Side-chain replacements in a nanobody against a gamma-glutamylcyclotransferase family protein

The target is a gamma-glutamylcyclotransferase family protein from Limnohabitans sp. Rim8, or possibly one domain of it.

Target sequence: MNYYIFIYGTLLPGLGLHPHMLGGLWVADARCHAHLYDLGEYPGMTRSMPGDPSCVTGEVYTVDESHLHRLDELEGLVPGNDEASLYLRQRITLVNPGNLLSFEVWGYFYNGSLTGCPRIHSGDYKEYLSCKFSGLRE

Starting nanobody: QVQLVESGGGLVQAGDSLRLSCAASGRTSDIYIMGWFRQAPGKERERVASILFENGDTDYADSVKGRFTISRDNAKRTLYLQMNTLKPEDTAVYYCAALDYFNKVYWGQGTQVTVSS

Predicted starting complex, target first:
């Protein structure tokens, strides 16, 4: 059977790592209760406090177990060693989960330093890239 | 990684048209968005027009809406800016720019457009 995985960064359709989602099935557009940061070459989300209104925009897919392990490897998850992992795969809280309410939905949370990393307040990585481009001065 | 080379600039009269080209080479499959920027003497560089590679959505600065059209040819890996009804205030160095999926920005060297009255 399959796992529900929330993606919000370079795995999204139209972005460079999306081919790694081939073989998965799109389920829904979704939002996750989390904070989003610009880590340079890719974004990362982090947990927020209960009641924090901040959301991260993304999509939910189903993937089988072997596909999930390949995504874990891509995200730098080291089995049995959270301290060494770049991202941790953890259960997320969806905003307005709808039909997904009774399912475990997983997401990748950044596990490194946020020092010097800008916050993406909109929580929308594609919109962020477009706005960043439009604001270039040199 | 990505190289951008502009062409098509020159000296024209007010009311004329010009078409700028930007040839892209290298790892162009990684490009998320491309656009044209311009910098007049004594002013900051500003966005003129942009096109999103995923779906072709375009956006324009208010000062050029209705006069300029951005487009691309994927087969030729070339970005275009059609500039109609040119005004002296359009005089600037025009730069091609790209942002890739890894948040890296690329600039061309620029092409001069001069619009005389």
């Amino acid at each position: 059977m399959n796992y529900y995985i929330f993606i919000y960064g370079t795995l999204l359709p139209g972005l460079g790592l999306h081919p790694h989602m081939l073989g998965g099935l799109w389920v829904a557009d979704a939002r996750c209760h989390a904070h989003l940061y610009d880590l340079g070459e890719y974004p990362g989300m982090t947990r927020s406090m209960p009641g924090d209104p901040s959301c991260v925009t993304g999509e939910v897919y189903t993937v089988d177990e072997s596909h999930l392990h390949r995504l874990d490897e891509l995200e730098g998850l080291v089995p049995g060693n959270d301290e060494a992992s770049l991202y941790l795969r953890q259960r997320i809280t969806l905003v307005n989960p709808g039909n997904l309410l009774s399912f475990e939905v997983w997401g990748y949370f950044y596990n490194g330093s946020l020092t010097g990393c800008p916050r993406i307040h909109s929580g929308d990585y594609k919109e962020y890239l477009s706005c960043k481009f439009s604001g270039l001065r040199e | 990684q990505v190289q951008l080379v502009e062409s098509g600039g020159g000296l024209v009269q007010a009311g004329d048209s010009l078409r700028l080209s930007c040839a892209a080479s290298g790892r162009t499959s990684d490009i998320y968005i491309m656009g044209w920027f311009r910098q007049a003497p004594g002013k900051e560089r500003e966005r003129v027009a942009s096109i999103l590679f995923e779906n072709g959505d375009t956006d324009y600065a208010d000062s050029v809406k209705g006069r300029f059209t951005i487009s691309r040819d994927n087969a030729k890996r070339t970005l275009y800016l059609q500039m109609n009804t040119l005004k002296p205030e359009d005089t600037a160095v025009y730069y091609c720019a790209a942002l890739d999926y890894f948040n890296k920005v690329y600039w061309g060297q620029g092409t001069q457009v001069t619009v005389s009255s």

The target's site includes a helix bearing K126, L129, K132 and F133, and the tail that follows it, L136 to E138. Alongside lie a glycine-rich stretch, G14 to L17, and a polar patch formed by D38, G40 and E41. Numbering is sequential along each chain and follows no antibody scheme.

All structures and changes in binding described here are computed, not measured. Each mutant is made from the best design so far, called the template, and compared with it.

(1) Consider Y32N with F102Y. In CDR1, Y32 rests on target L15 and L129 and hydrogen-bonds to the backbone of K126; in CDR3, F102 lies against target E41. Predicted affinity is greatly lowered, and no reliable bound arrangement emerges. Asparagine may be too short and polar to span the two leucines, although the replacements are not tested separately.

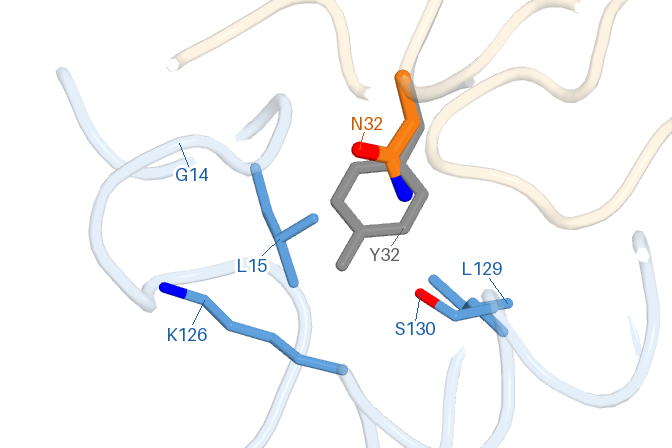
Y32N overlaid on the template's pose near target L15, K126 and L129, with the old side chain gray, the new one orange and target residues blue. Dashes in these pictures mark polar contacts in a single prediction; only those that persist from model to model count as bonds in the text.

(2) Y101I replaces a CDR3 tyrosine that covers target G14 to G16 and hydrogen-bonds to the G14 backbone. With this replacement, affinity is expected to increase greatly, and the mutant becomes the template. Isoleucine gives up the bond but stays on L15 and G16, while binder Y32 now reaches G14 and binder F102 reaches G16. A smaller side chain probably lets its neighbours settle against the loop.

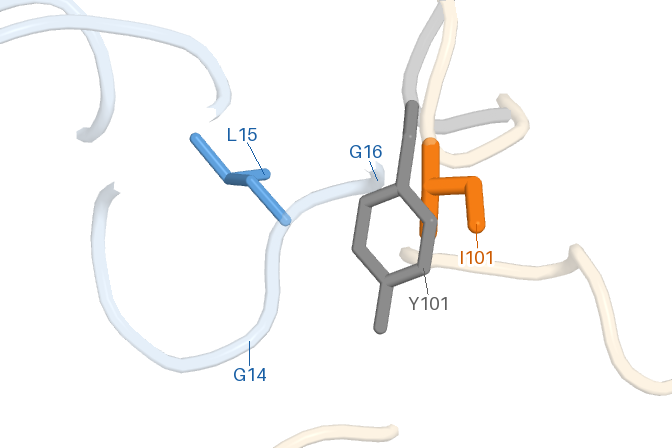
Y101I beside target G14, L15 and G16.

(3) The next mutant combines I33A in CDR1 with A98L and L99G in CDR3. I33 and L99 press against target F133, which A98 only grazes. The computed verdict is that binding is far down. A33 still meets the ring, but L98 and G99 hardly do. Binder N103 loses its hydrogen bonds to target G40 and K132, and new bonds to Y125 and the S130 backbone evidently do not compensate. Thinner hydrophobic cover over F133 is a plausible cause.

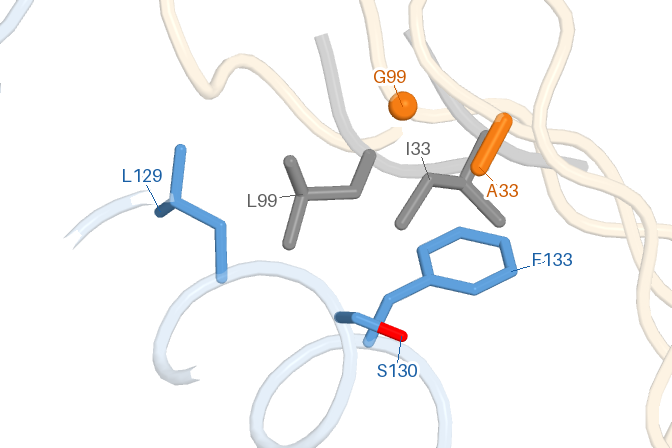
I33A and L99G near target L129, S130 and F133.

(4) Take F53P, I101K and F102Y together. F53, in CDR2, has no lasting contact; I101 lies on target L15 and G16, and F102 on G16 and L17. Predicted affinity is raised, making this the template. P53 remains out of contact, and the salt bridge from binder E54 to target K126 disappears. K101 extends along G14 to G16 and forms a backbone-to-backbone hydrogen bond with G16, whose backbone also bonds to Y102. A closer fit to the exposed main chain may explain the gain, but no single replacement can be credited.

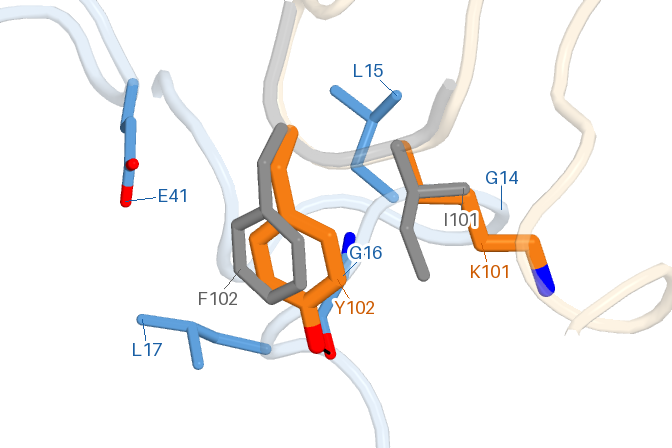
I101K and F102Y near target G14 to L17 and E41.

(5) A97D, L99Y and N103H all alter CDR3. A97 touches target F133, L99 touches L129 and F133, and N103 rests on L129 while hydrogen-bonding to K132 and the G40 backbone. For this combination, affinity is expected to decrease sharply, and the complex cannot be modelled with confidence. A charge beside the F133 ring and added bulk at the other two positions are all possible causes.

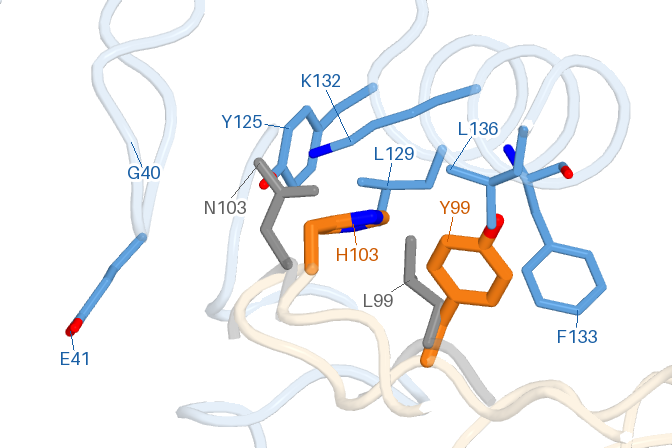
N103H and L99Y overlaid on the template's pose near target G40, L129, K132 and F133.

(6) Another mutant carries L99Y, K101T and Y102E. L99 spans target L129 and F133, K101 follows G14 to G16, and Y102 bonds to the G16 backbone. The prediction is that binding is far down, with no dependable placement. Tyrosine may crowd the helix, while threonine and glutamate offer less nonpolar surface to the loop.

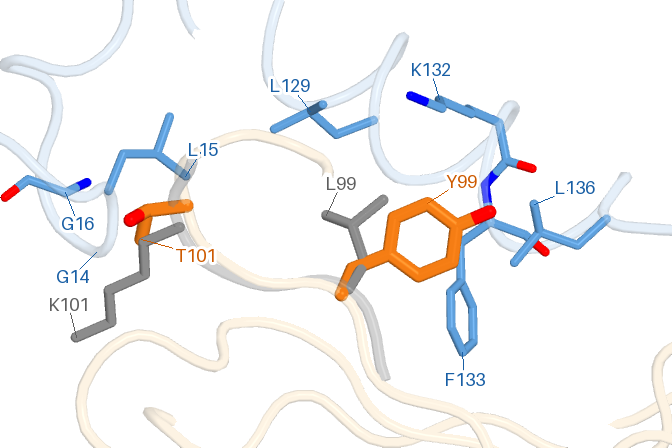
L99Y and K101T overlaid on the template's pose near target G14 to G16, L129 and F133.

(7) Consider Y32S with L99W. Both original residues touch target L129; Y32 also covers G14 and L15, and L99 meets F133. Modelled affinity is greatly lowered, and the nanobody's position becomes uncertain. Serine could leave a gap and tryptophan could overfill its space, and either might suffice.

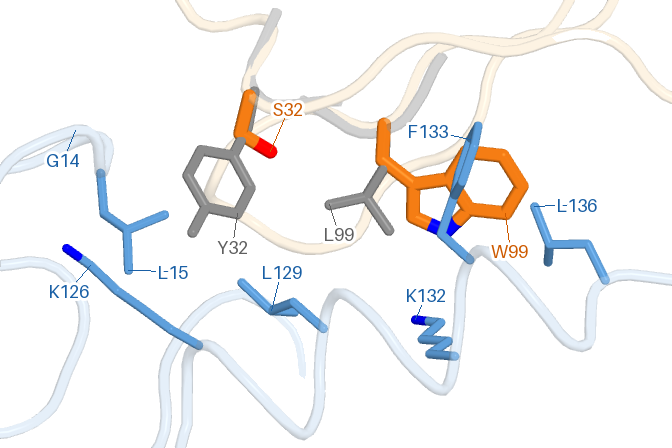
L99W and Y32S overlaid on the template's pose near target L15, L129 and F133.

(8) D100T changes a CDR3 residue with no persistent contact, and Y102F removes the hydroxyl from a residue that bonds to the target's G16 backbone. With both, affinity is expected to increase, and this mutant is carried forward as the template. T100 also makes no regular contact. The restored F102 lies on G16 and L17, and binder N103 gains contact with target E41. The hydrogen bond from position 102 thus appears dispensable. The gain could come from packing on the leucine or from an indirect effect of T100.

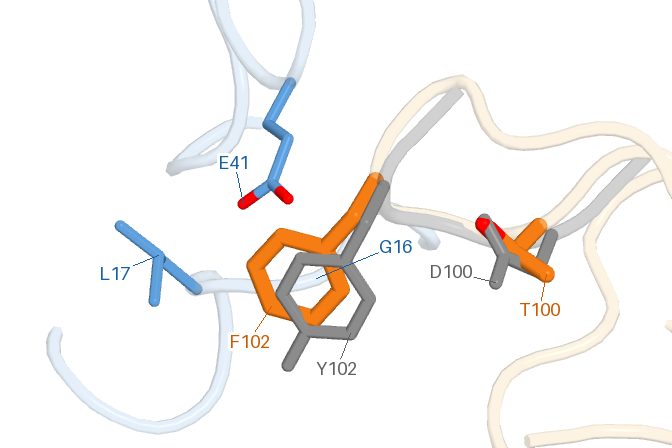
Y102F and D100T near target G16, L17 and E41.

(9) G35R replaces a glycine at the end of CDR1 that only brushes target F133. Binding is computed to be far down, and no convincing complex forms. Because this replacement stands alone, the loss belongs to it. There is probably no room for a long, charged side chain where the aromatic ring meets the nanobody.

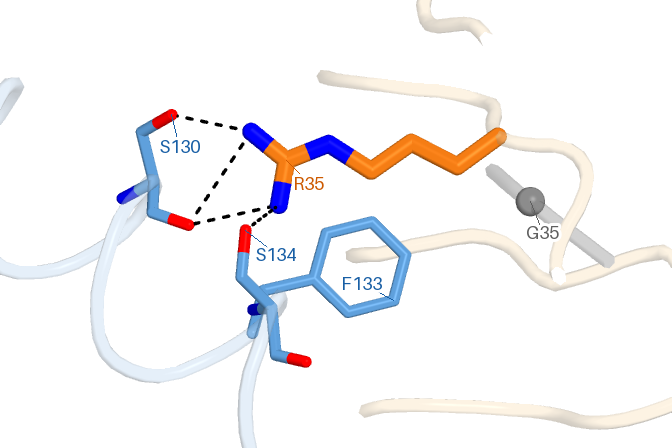
G35R near target S130, F133 and S134.

(10) Take Y32I, G35K and F102I. Y32 covers target G14, L15 and L129, G35 sits at the edge of F133, and F102 covers G16 and L17. Predicted affinity is greatly lowered, without a trustworthy bound structure. Lysine likely repeats the difficulty of arginine at position 35, so the mutant says little about either isoleucine.

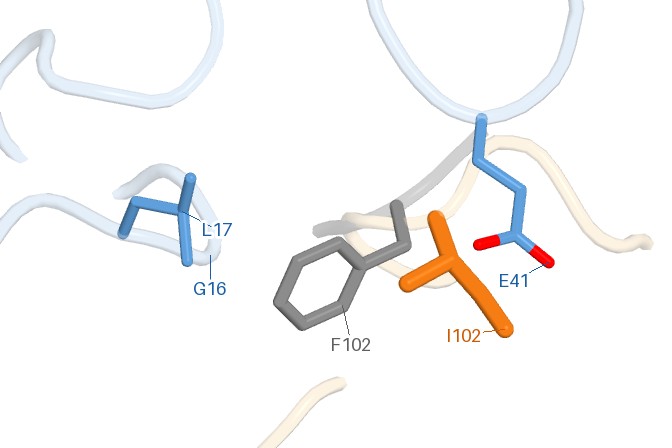
F102I overlaid on the template's pose near target G16, L17 and E41.

(11) N103R replaces an asparagine that hydrogen-bonds to target D38, K132 and the G40 backbone and rests against E41 and L129. In this case, affinity is expected to decrease. Arginine keeps the G40 bond, forms a salt bridge with D38 and bonds to Y125, but brings positive charge close to K132. Binder L99 also leaves target L129, and binder K101 loses its backbone bond to G16. Repulsion and a displaced CDR3 seem to outweigh the salt bridge.

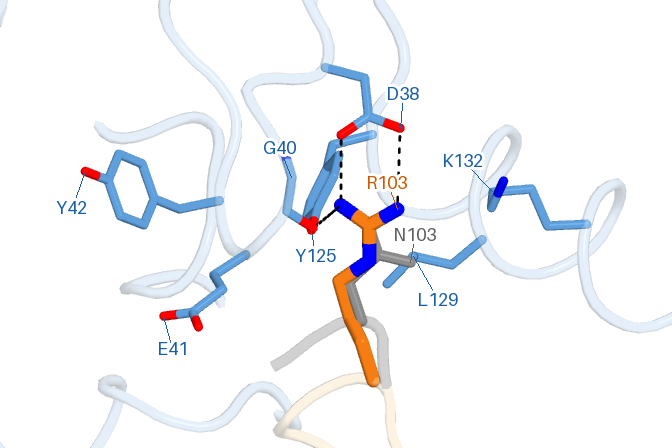
N103R among target D38, G40, E41, Y125 and K132.

(12) I33D and N103H alter the isoleucine on target F133 and the asparagine linking target D38, G40 and K132. The forecast is that binding is far down. The nanobody adopts a different pose, with D33 against target M49 and near the like charge of target D52, and H103 among target T46, R47, Q90, F109 and Y110. The shift suggests that one or both replacements fit the original site poorly.

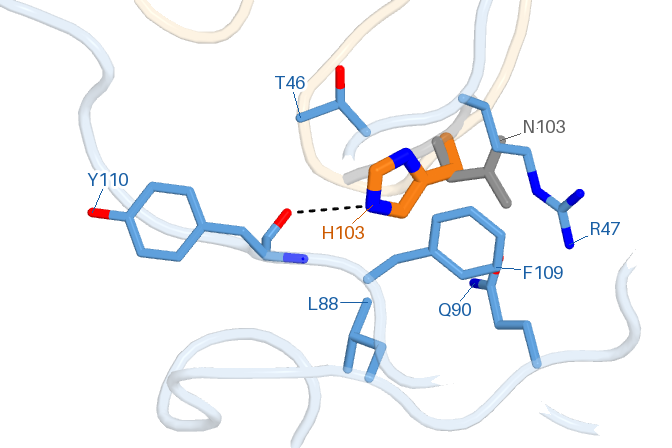
N103H near target T46, R47, Q90 and F109, with the template overlaid on the new pose.

(13) Consider N103Y alone, at the same junction of target D38, G40 and K132. Predicted affinity is greatly lowered. Tyrosine lies against G40, E41, L129 and K132, but of the original hydrogen bonds keeps only the one to K132. Binder Y32, L99 and K101 each lose a contact as well. As with arginine, a larger residue appears to unseat its neighbours.

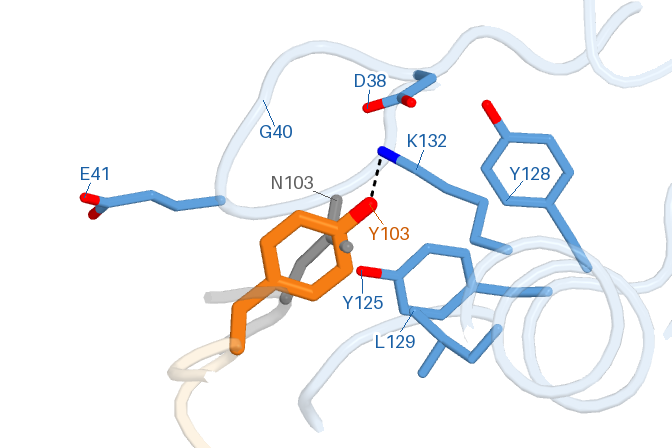
N103Y among target D38, G40, E41, L129 and K132.

(14) L99F exchanges the leucine on target L129 and F133 for another hydrophobic residue. Affinity is expected to decrease steeply, and no credible docking is found. Hydrophobicity alone is apparently insufficient, and the space seems shaped for a branched aliphatic side chain. This agrees with the earlier mutants carrying tyrosine or tryptophan here.

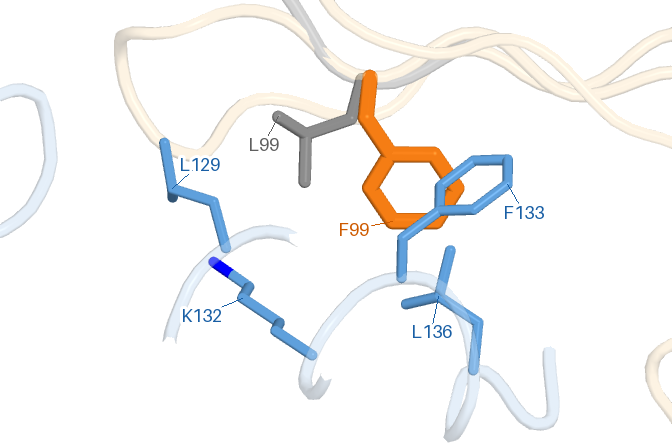
L99F overlaid on the template's pose near target L129, F133 and L136.

(15) K101S and F102H replace the pair that covers target G14 to L17. Binding is predicted to be far down. S101 touches L15 and hydrogen-bonds to the G16 backbone, but H102 leaves G16 and L17 and merely skims G40 and E41. Binder N103 also loses contact with target E41 and L129. Smaller polar residues probably leave too much of the loop uncovered.

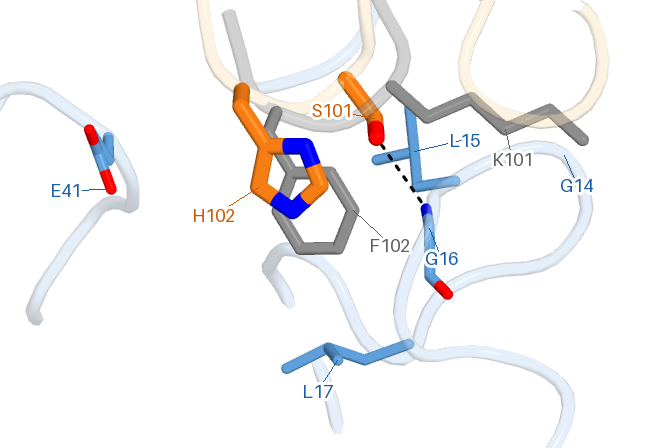
K101S and F102H near target G14 to L17 and E41.

The best design overall is mutant 8, which differs from the start by F53P, D100T and Y101K. Its interface is modelled with confidence, and its predicted binding is far better than that of the starting nanobody.

Final sequence: QVQLVESGGGLVQAGDSLRLSCAASGRTSDIYIMGWFRQAPGKERERVASILPENGDTDYADSVKGRFTISRDNAKRTLYLQMNTLKPEDTAVYYCAALTKFNKVYWGQGTQVTVSS

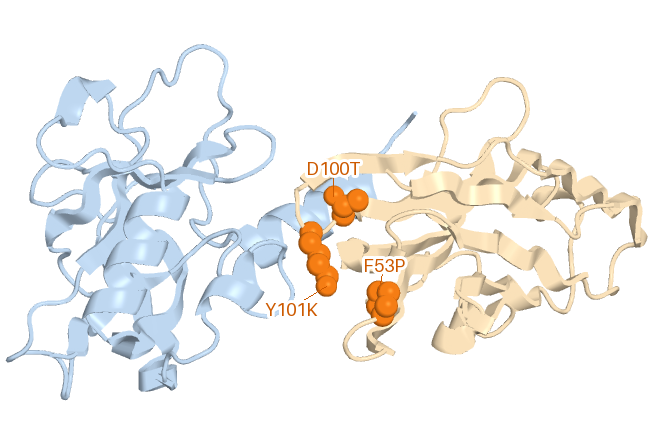
The final complex, with the target pale blue, the binder pale orange and the side chains that differ from the start as orange spheres.

The predictions favor a close, largely nonpolar enclosure for target F133, supplied by binder I33, F37, S50, A97 and L99. Leucine is preferred to an aromatic residue at binder position 99, and glycine to a long charged residue at 35. The target's tail is held by binder F37, V105 and W107 on L136 and by a salt bridge from binder E44 to R137, though these positions are never varied.

Along target G14 to L17, the predictions favor isoleucine over tyrosine at binder position 101, and the best design uses lysine there, with phenylalanine at 102. Binder Y32 links this loop to the helix and is best retained, although it is only ever replaced in combination. Between target D38 and K132, binder position 103 appears to need a compact, neutral side chain that both donates and accepts hydrogen bonds, as asparagine does. The features to avoid are extra bulk at binder positions 99 and 103, charge beside target F133, and loss of nonpolar cover over the helix or the glycine-rich loop.